A valine on a β-strand sits in the middle of this site on the YdhG-like domain-containing protein, with a serine and two aspartates close by and a loop and a short stretch of helix alongside. The binder is a 124-residue nanobody. All structures and outcomes here come from model predictions, not from experiments.

Target sequence: MSNDWRATRVDEVRSLIVRAEPDITEEVKWRKPSNPDGVPTFSLDGLVLTLETYKDKIKVTFAKGASLPDPAKVFNASLDAGTRRAIDLKESDVLDPEAFVALVQAAVAVNRE

Starting nanobody: QVKLEESGGGLVQAGGSLRLSCAASERTFRIRANAWFRQAPGAEREFVAVILRSAEYTYYADSVKGRFTISRDNAKVTVYLQMNNLKREDTAVYFCAVVDRGLLSVEDQDEFYWGQGTQVTVSS

Numbering runs sequentially along each chain, not by an antibody scheme. That valine is the target's V94, touched at the start by the nanobody's L52, Y57 and Y59 in CDR2 and L104 in CDR3. CDR3 also makes backbone hydrogen bonds to the target's A72, V94 and D96, while R32 in CDR1 rests on target A72. Each round changes the baseline, meaning the best nanobody so far.

Against the starting design, L104->F is predicted to win on binding, and it becomes the baseline. Like the leucine, the phenylalanine lies against target V94 and shares a backbone hydrogen bond with it. Its broad, flat ring probably covers the nonpolar valine more fully. In CDR2, the nanobody's S54 also comes to rest on target E98.

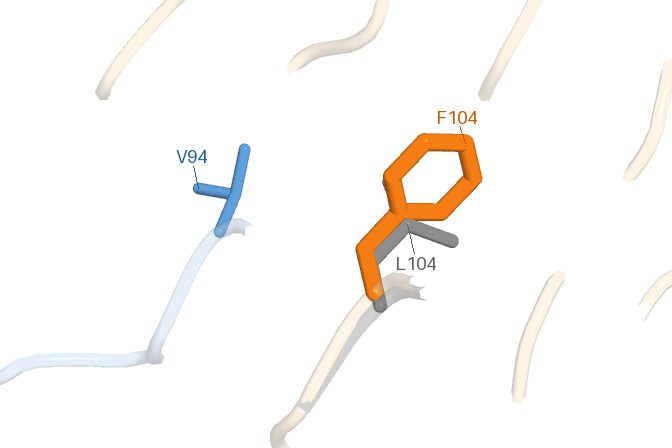
L104->F beside target V94, with the old side chain in gray, the new one in orange and the target in blue. Each close-up shows one of several predicted models, with close polar atoms joined by dashes; the text follows the consensus of the predictions, so the two can differ.

As a result of L103->N/V106->R/Q109->L/D110->G, all in CDR3, predicted affinity is gained, and the four changes join the baseline. L103 lies on the target's N76 and L95, whereas the asparagine sits against target V74 and hydrogen bonds to its backbone. V106 only grazes target S92, while the longer arginine bonds to the backbone of E91 and S92 and lies across S92 and V94. Positions 109 and 110 have no steady contact before or after.

The nanobody's S105 switches its hydrogen bond from target D93 to S92, E107 trades a salt bridge with target K90 for contact with S92, and Y57 settles on target V94. The added bonds to the target's backbone plausibly help, but no single change can take the credit.

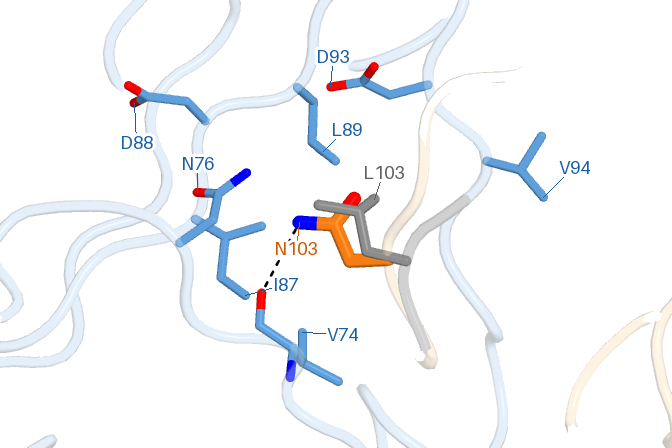
L103->N among target V74, N76, L89 and V94.

In the models, L52->Y/Y57->R appears to impair binding severely, so the baseline stays. Both CDR2 residues start out on target V94, with L52 also touching D96. The new tyrosine hydrogen bonds to the V94 backbone and spreads over target V94, L95 and D96. The arginine leaves the valine for target P97 and a salt bridge with E12. These new contacts do not explain the loss, and this round alone cannot separate the two changes.

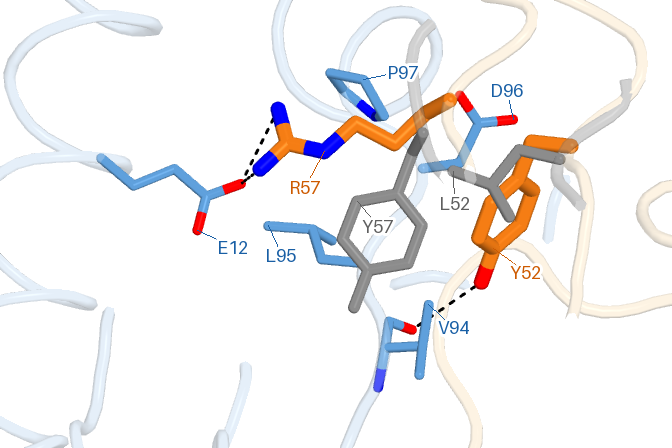
L52->Y/Y57->R with target E12 and V94 through P97.

Applied to the baseline, Y57->R alone is predicted to be roughly binding-neutral, and it is not kept. The ring's contact with target V94 gives way to a faint touch on P97, and the nanobody's R106 stops packing against target S92. The tyrosine therefore seems dispensable, which points to L52->Y, alone or in combination, as the source of the previous loss.

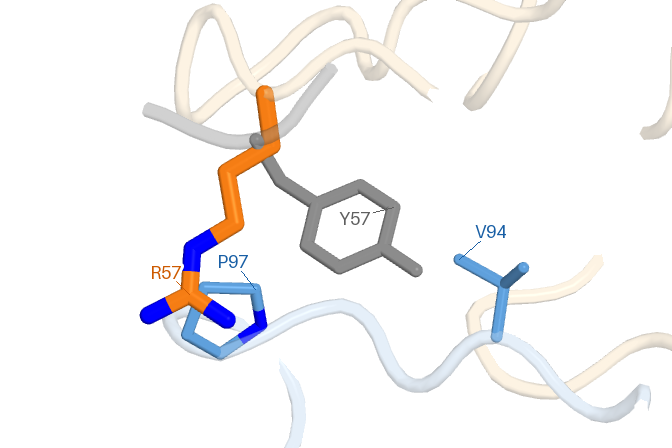
Y57->R near target V94 and P97.

Against the baseline, F104->I is expected to lose on binding and is dropped. Isoleucine keeps the backbone hydrogen bond with target V94 but no longer packs against it. The nanobody's S105 and R106 each lose a hydrogen bond to target S92 as well. A side chain that branches close to the backbone may lack the reach of the ring, so being hydrophobic seems not to be enough.

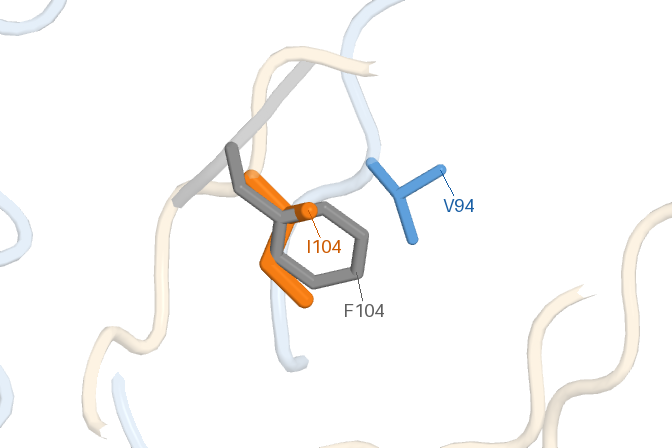
F104->I beside target V94.

As a result of F104->A, much of the predicted affinity is lost, and the phenylalanine stays. The models cannot place this variant reliably, so there are no new contacts to read. Alanine can still form backbone hydrogen bonds, which suggests that the missing ring, and its cover over target V94, is what matters.

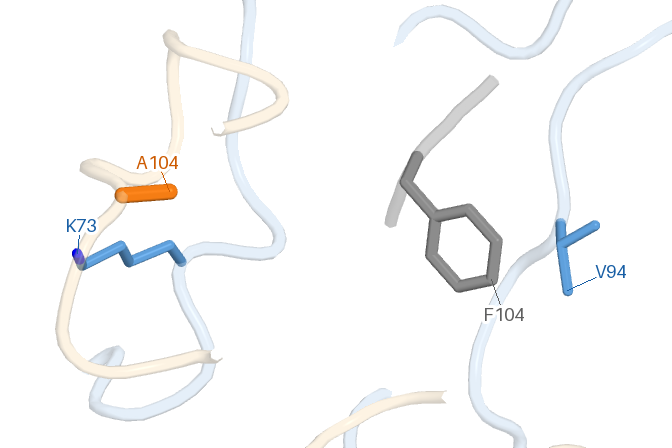
F104->A laid onto the baseline's pose, with target K73 and V94.

S54->T/Y57->H/R101->Y/R106->E appears to impair predicted binding heavily and is set aside. In the baseline, S54 touches target E98, Y57 touches V94, R101 bonds to the backbone of K73, and R106 holds E91 and S92. The variant has no dependable pose. Removing two arginines and putting a glutamate near the target's acidic E91 and D93 could be costly, but the blame cannot be divided among the four changes.

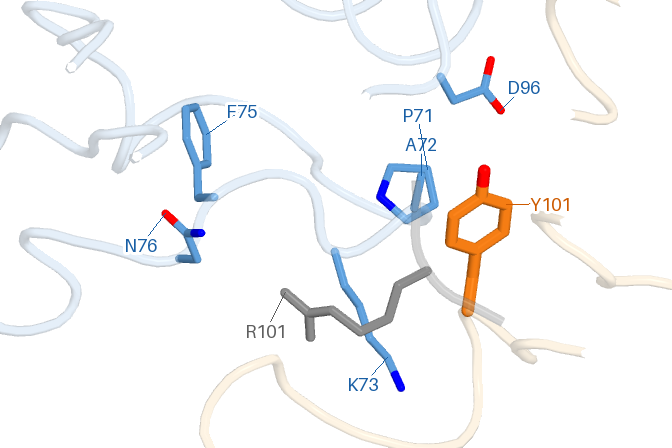
R101->Y laid onto the baseline's pose, near target A72, K73 and N76.

Applied to the baseline, R32->E/L52->Y/G102->D/S105->R strongly disfavors binding in the prediction and is not carried forward. The original residues contact target A72 (R32), V94 and D96 (L52), the backbone of A72 and D96 (G102), and S92 (S105). How the variant would sit is unresolved. Two new acids near target D96 may be repelled, and the already suspect tyrosine at 52 is back, though none of these is tested separately here.

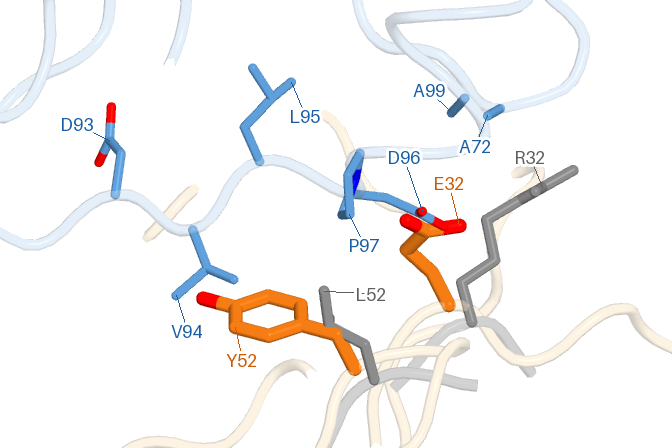
L52->Y and R32->E laid onto the baseline's pose, around target A72, V94 and D96.

Against the baseline, G102->P is predicted to lose on binding, so the glycine remains. This CDR3 glycine makes backbone hydrogen bonds with both A72 and D96 of the target. Proline, which has no backbone NH to donate, keeps only the D96 bond. It adds packing on target A72, V74 and A99, and the nanobody's N103 reaches target L95, but that apparently does not compensate. The nanobody also loses the contacts of R32 with A72 and Y57 with V94, along with the salt bridge from its D100 to target K73.

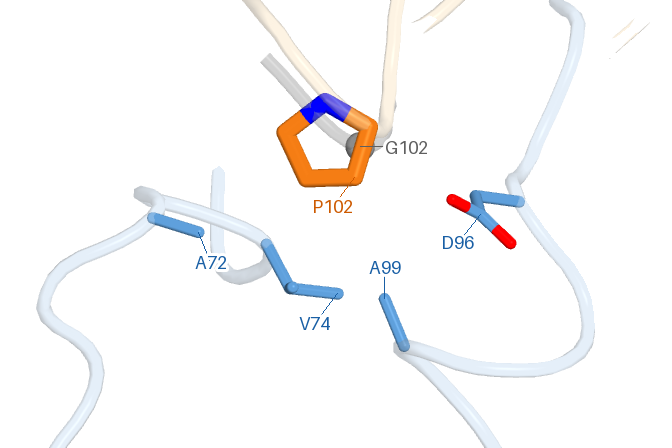
G102->P among target A72, V74, D96 and A99.

As a result of R32->K/L52->N/R101->S/F104->L, modelled affinity falls steeply, and the baseline holds. No trustworthy pose emerges. The changes affect the contacts of R32 with target A72 and R101 with K73, and alter two residues on target V94, making one polar and returning the other to leucine. Undoing the first round's gain probably contributes, but its share is unknown.

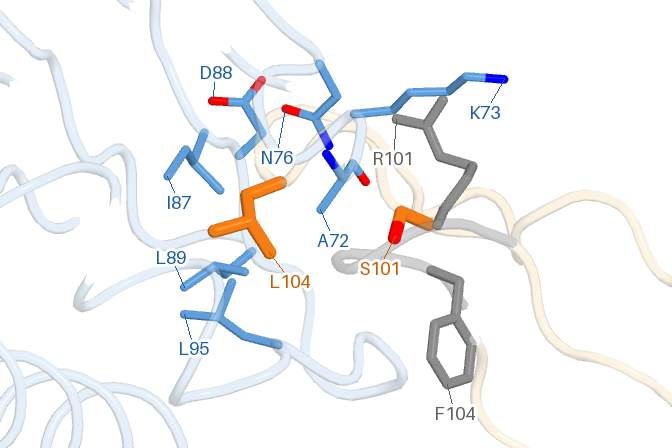
F104->L and R101->S laid onto the baseline's pose, with target A72, K73, L89 and L95.

G102->Y appears to impair binding greatly in the models and is rejected. Unlike proline, tyrosine keeps both backbone bonds to target A72 and D96, and it packs on those two residues as well as V74 and A99. However, the nanobody shifts on the target, its Y57 leaves V94 and its D100 loses the salt bridge to K73. The likely reading is that the loop passes too close here to fit a large side chain without moving.

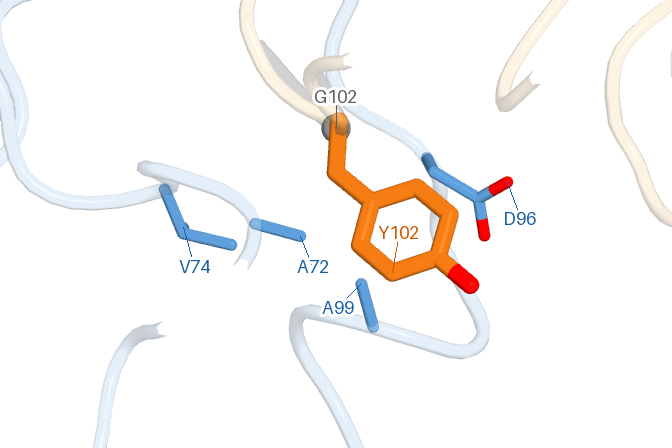
G102->Y among target A72, V74, D96 and A99.

Applied to the baseline, L52->W is predicted to disfavor binding by a wide margin, and the leucine is retained. Where leucine touches only target V94 and D96, tryptophan spans V94 through P97 and hydrogen bonds to D96. The nanobody's R32 gains a salt bridge with D96 and its F47 reaches V94, but Y57, D100 and S105 lose their contacts with target V94, K73 and S92, respectively. As with tyrosine at this position, a bulky ring may win contacts of its own while unsettling the wider fit.

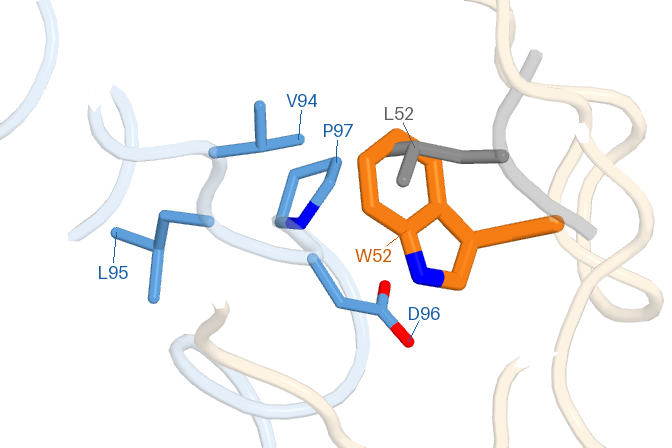
L52->W along target V94, L95, D96 and P97.

Against the baseline, N34->M/D100->L/R101->L/E107->S is expected to lose badly on binding and is discarded. N34 in CDR1 has no steady target contact, D100 and R101 both engage target K73, and E107 rests on target S92. The variant's placement is too uncertain to interpret. Two leucines would be poor partners for an exposed lysine, but that is only one possible cause among four changes.

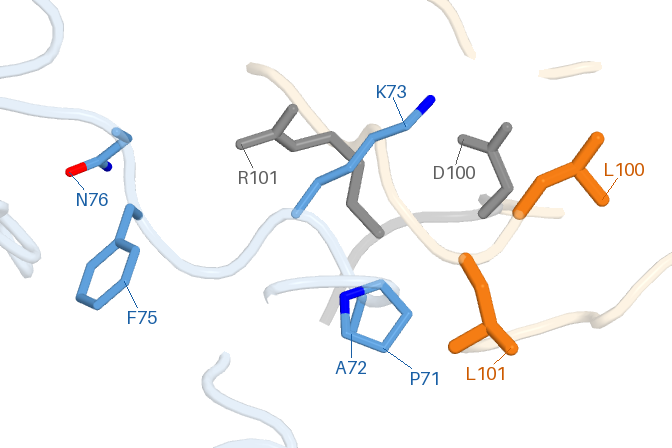
R101->L and D100->L laid onto the baseline's pose, near target A72, K73 and N76.

As a result of V99->T/D100->N in CDR3, predicted affinity is gained, and this pair enters the baseline. The nanobody's position 99 has no steady target contact as either residue. At 100, asparagine gives up the salt bridge with target K73 and only brushes A72. Meanwhile the nanobody's R32 forms a salt bridge with target D96, and its A55 meets target P97. Removing a negative charge may suit this largely acidic site and free R32 to pair with D96, although the two changes are never separated.

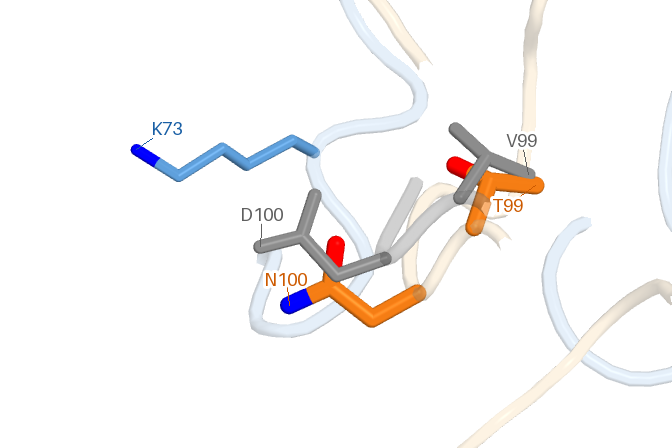
V99->T/D100->N near target K73.

R30->Q/A55->M/R101->Q/F104->V appears to impair modelled binding sharply and goes no further. In CDR1, position 30 loses a faint contact with target E98, and in CDR2 the methionine fails to keep alanine's contact with target P97. R101 by now only skims target A72 and K73, as does the glutamine. Valine at 104 keeps the backbone bond with target V94 but loses the packing, just as isoleucine does, making it a reasonable but unproven suspect. The nanobody's S54 also loses a hydrogen bond to target D96, and Y57 moves from target V94 to P97.

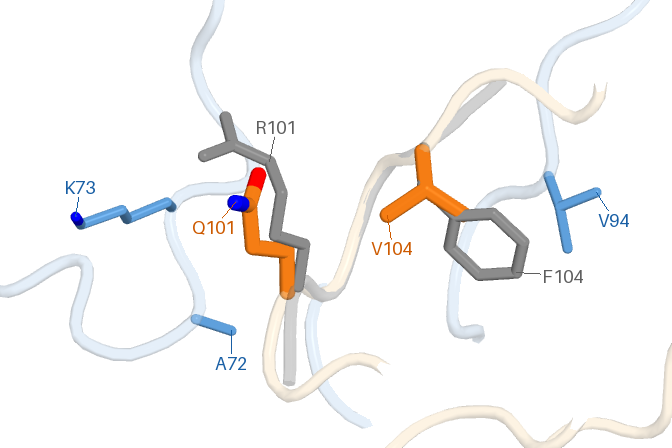
F104->V and R101->Q with target A72, K73 and V94.

Applied to the baseline, F104->Y disfavors predicted binding and is not adopted. Tyrosine preserves both the backbone bond and the packing with target V94, so its own contacts do not account for the result. The nanobody's A55 and Y57 do come away from target P97 and V94. The added hydroxyl may be awkward to accommodate in a snug, nonpolar spot.

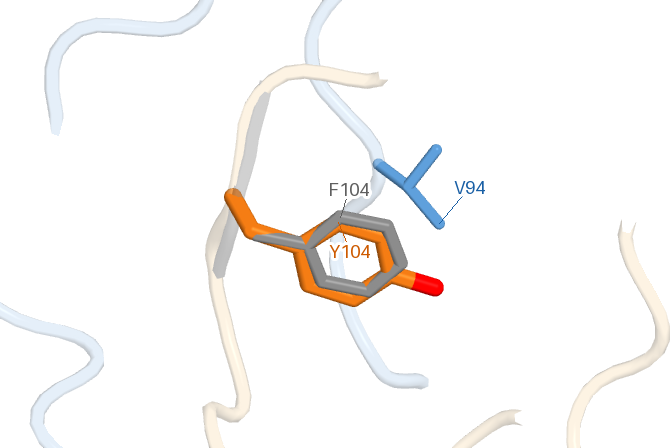
F104->Y beside target V94.

Against the baseline, which now carries T99 and N100, G102->P is again predicted to lose on binding and is left out. Proline packs on target A72 and V74 and keeps the backbone bond with D96, but once more gives up the one with A72. The nanobody's R32 comes off A72, and its N103 shifts its packing from target V74 to L95. The same loss in two backgrounds supports a role for glycine's pair of backbone bonds.

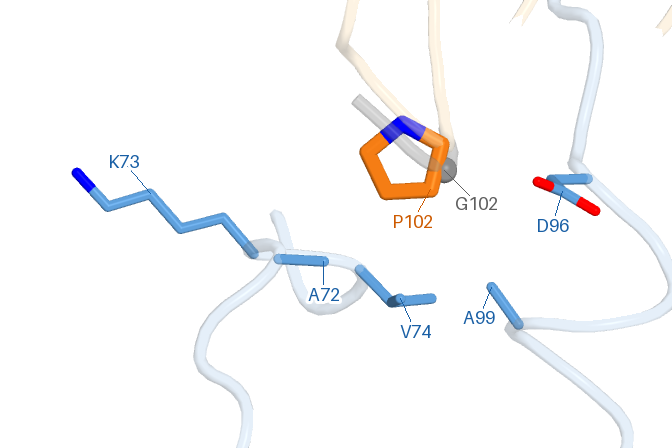
G102->P with target A72, K73, V74, D96 and A99.

As a result of R32->N, affinity is predicted to be lost, and the arginine stays. Asparagine still touches target A72, but it is short and neutral, and the salt bridge with target D96 disappears. CDR2 rearranges: L52 gains contact with D96, Y57 leaves target V94 for P97 and E98, and A55 comes off P97. R106 also stops packing on target S92. The lost charge pair is the simplest explanation.

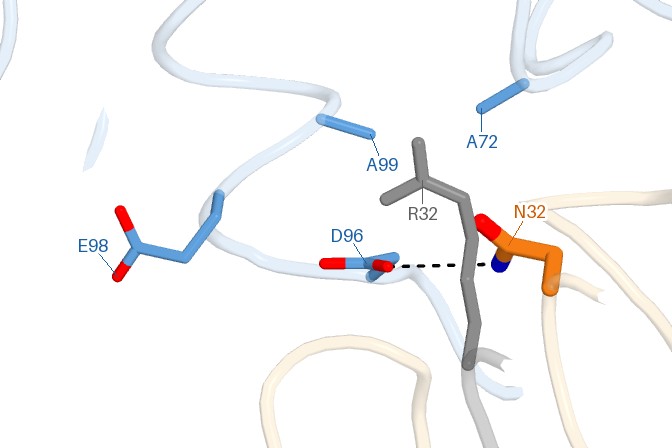
R32->N near target A72, D96, E98 and A99.

The best design overall is the baseline set in round 14, which carries V99->T/D100->N/L103->N/L104->F/V106->R/Q109->L/D110->G, all in CDR3. It is predicted to bind far better than the starting nanobody, with a confidently modelled interface.

Final nanobody: QVKLEESGGGLVQAGGSLRLSCAASERTFRIRANAWFRQAPGAEREFVAVILRSAEYTYYADSVKGRFTISRDNAKVTVYLQMNNLKREDTAVYFCAVTNRGNFSREDLGEFYWGQGTQVTVSS

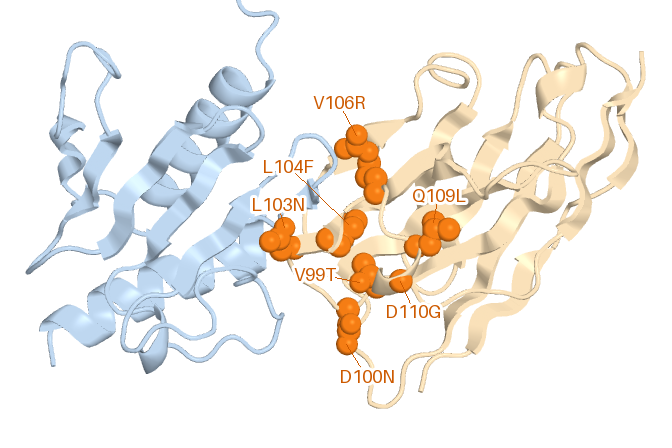
The whole final complex, with the target in pale blue, the nanobody in pale orange and the side chains that differ from the start as orange spheres.

For this target, the predictions favor a CDR3 that hydrogen bonds to the backbone of A72, V74, S92, V94 and D96, with nonpolar cover over V94. Nanobody position 104 does best as phenylalanine, ahead of leucine, isoleucine, alanine and tyrosine. Position 102 favors glycine, which bonds to target A72 and D96 while taking up little room. Position 52 favors a modest leucine on target V94, and position 32 an arginine that reaches target D96. Polar N103 and long, basic R106 suit the target's exposed backbone, though they are favored only as part of a group, as is the neutral N100. Position 57 tolerates arginine, and the salt bridges to target K73 and K90 seem expendable.

The predictions argue against large rings at nanobody position 52, proline or bulk at 102, and small or β-branched side chains at 104. On weaker evidence, they also discourage new acids facing the target's acidic stretch from E91 to E98. Extra contacts are a poor guide here, since several variants touch more of the target at the changed position and are still predicted to bind less well.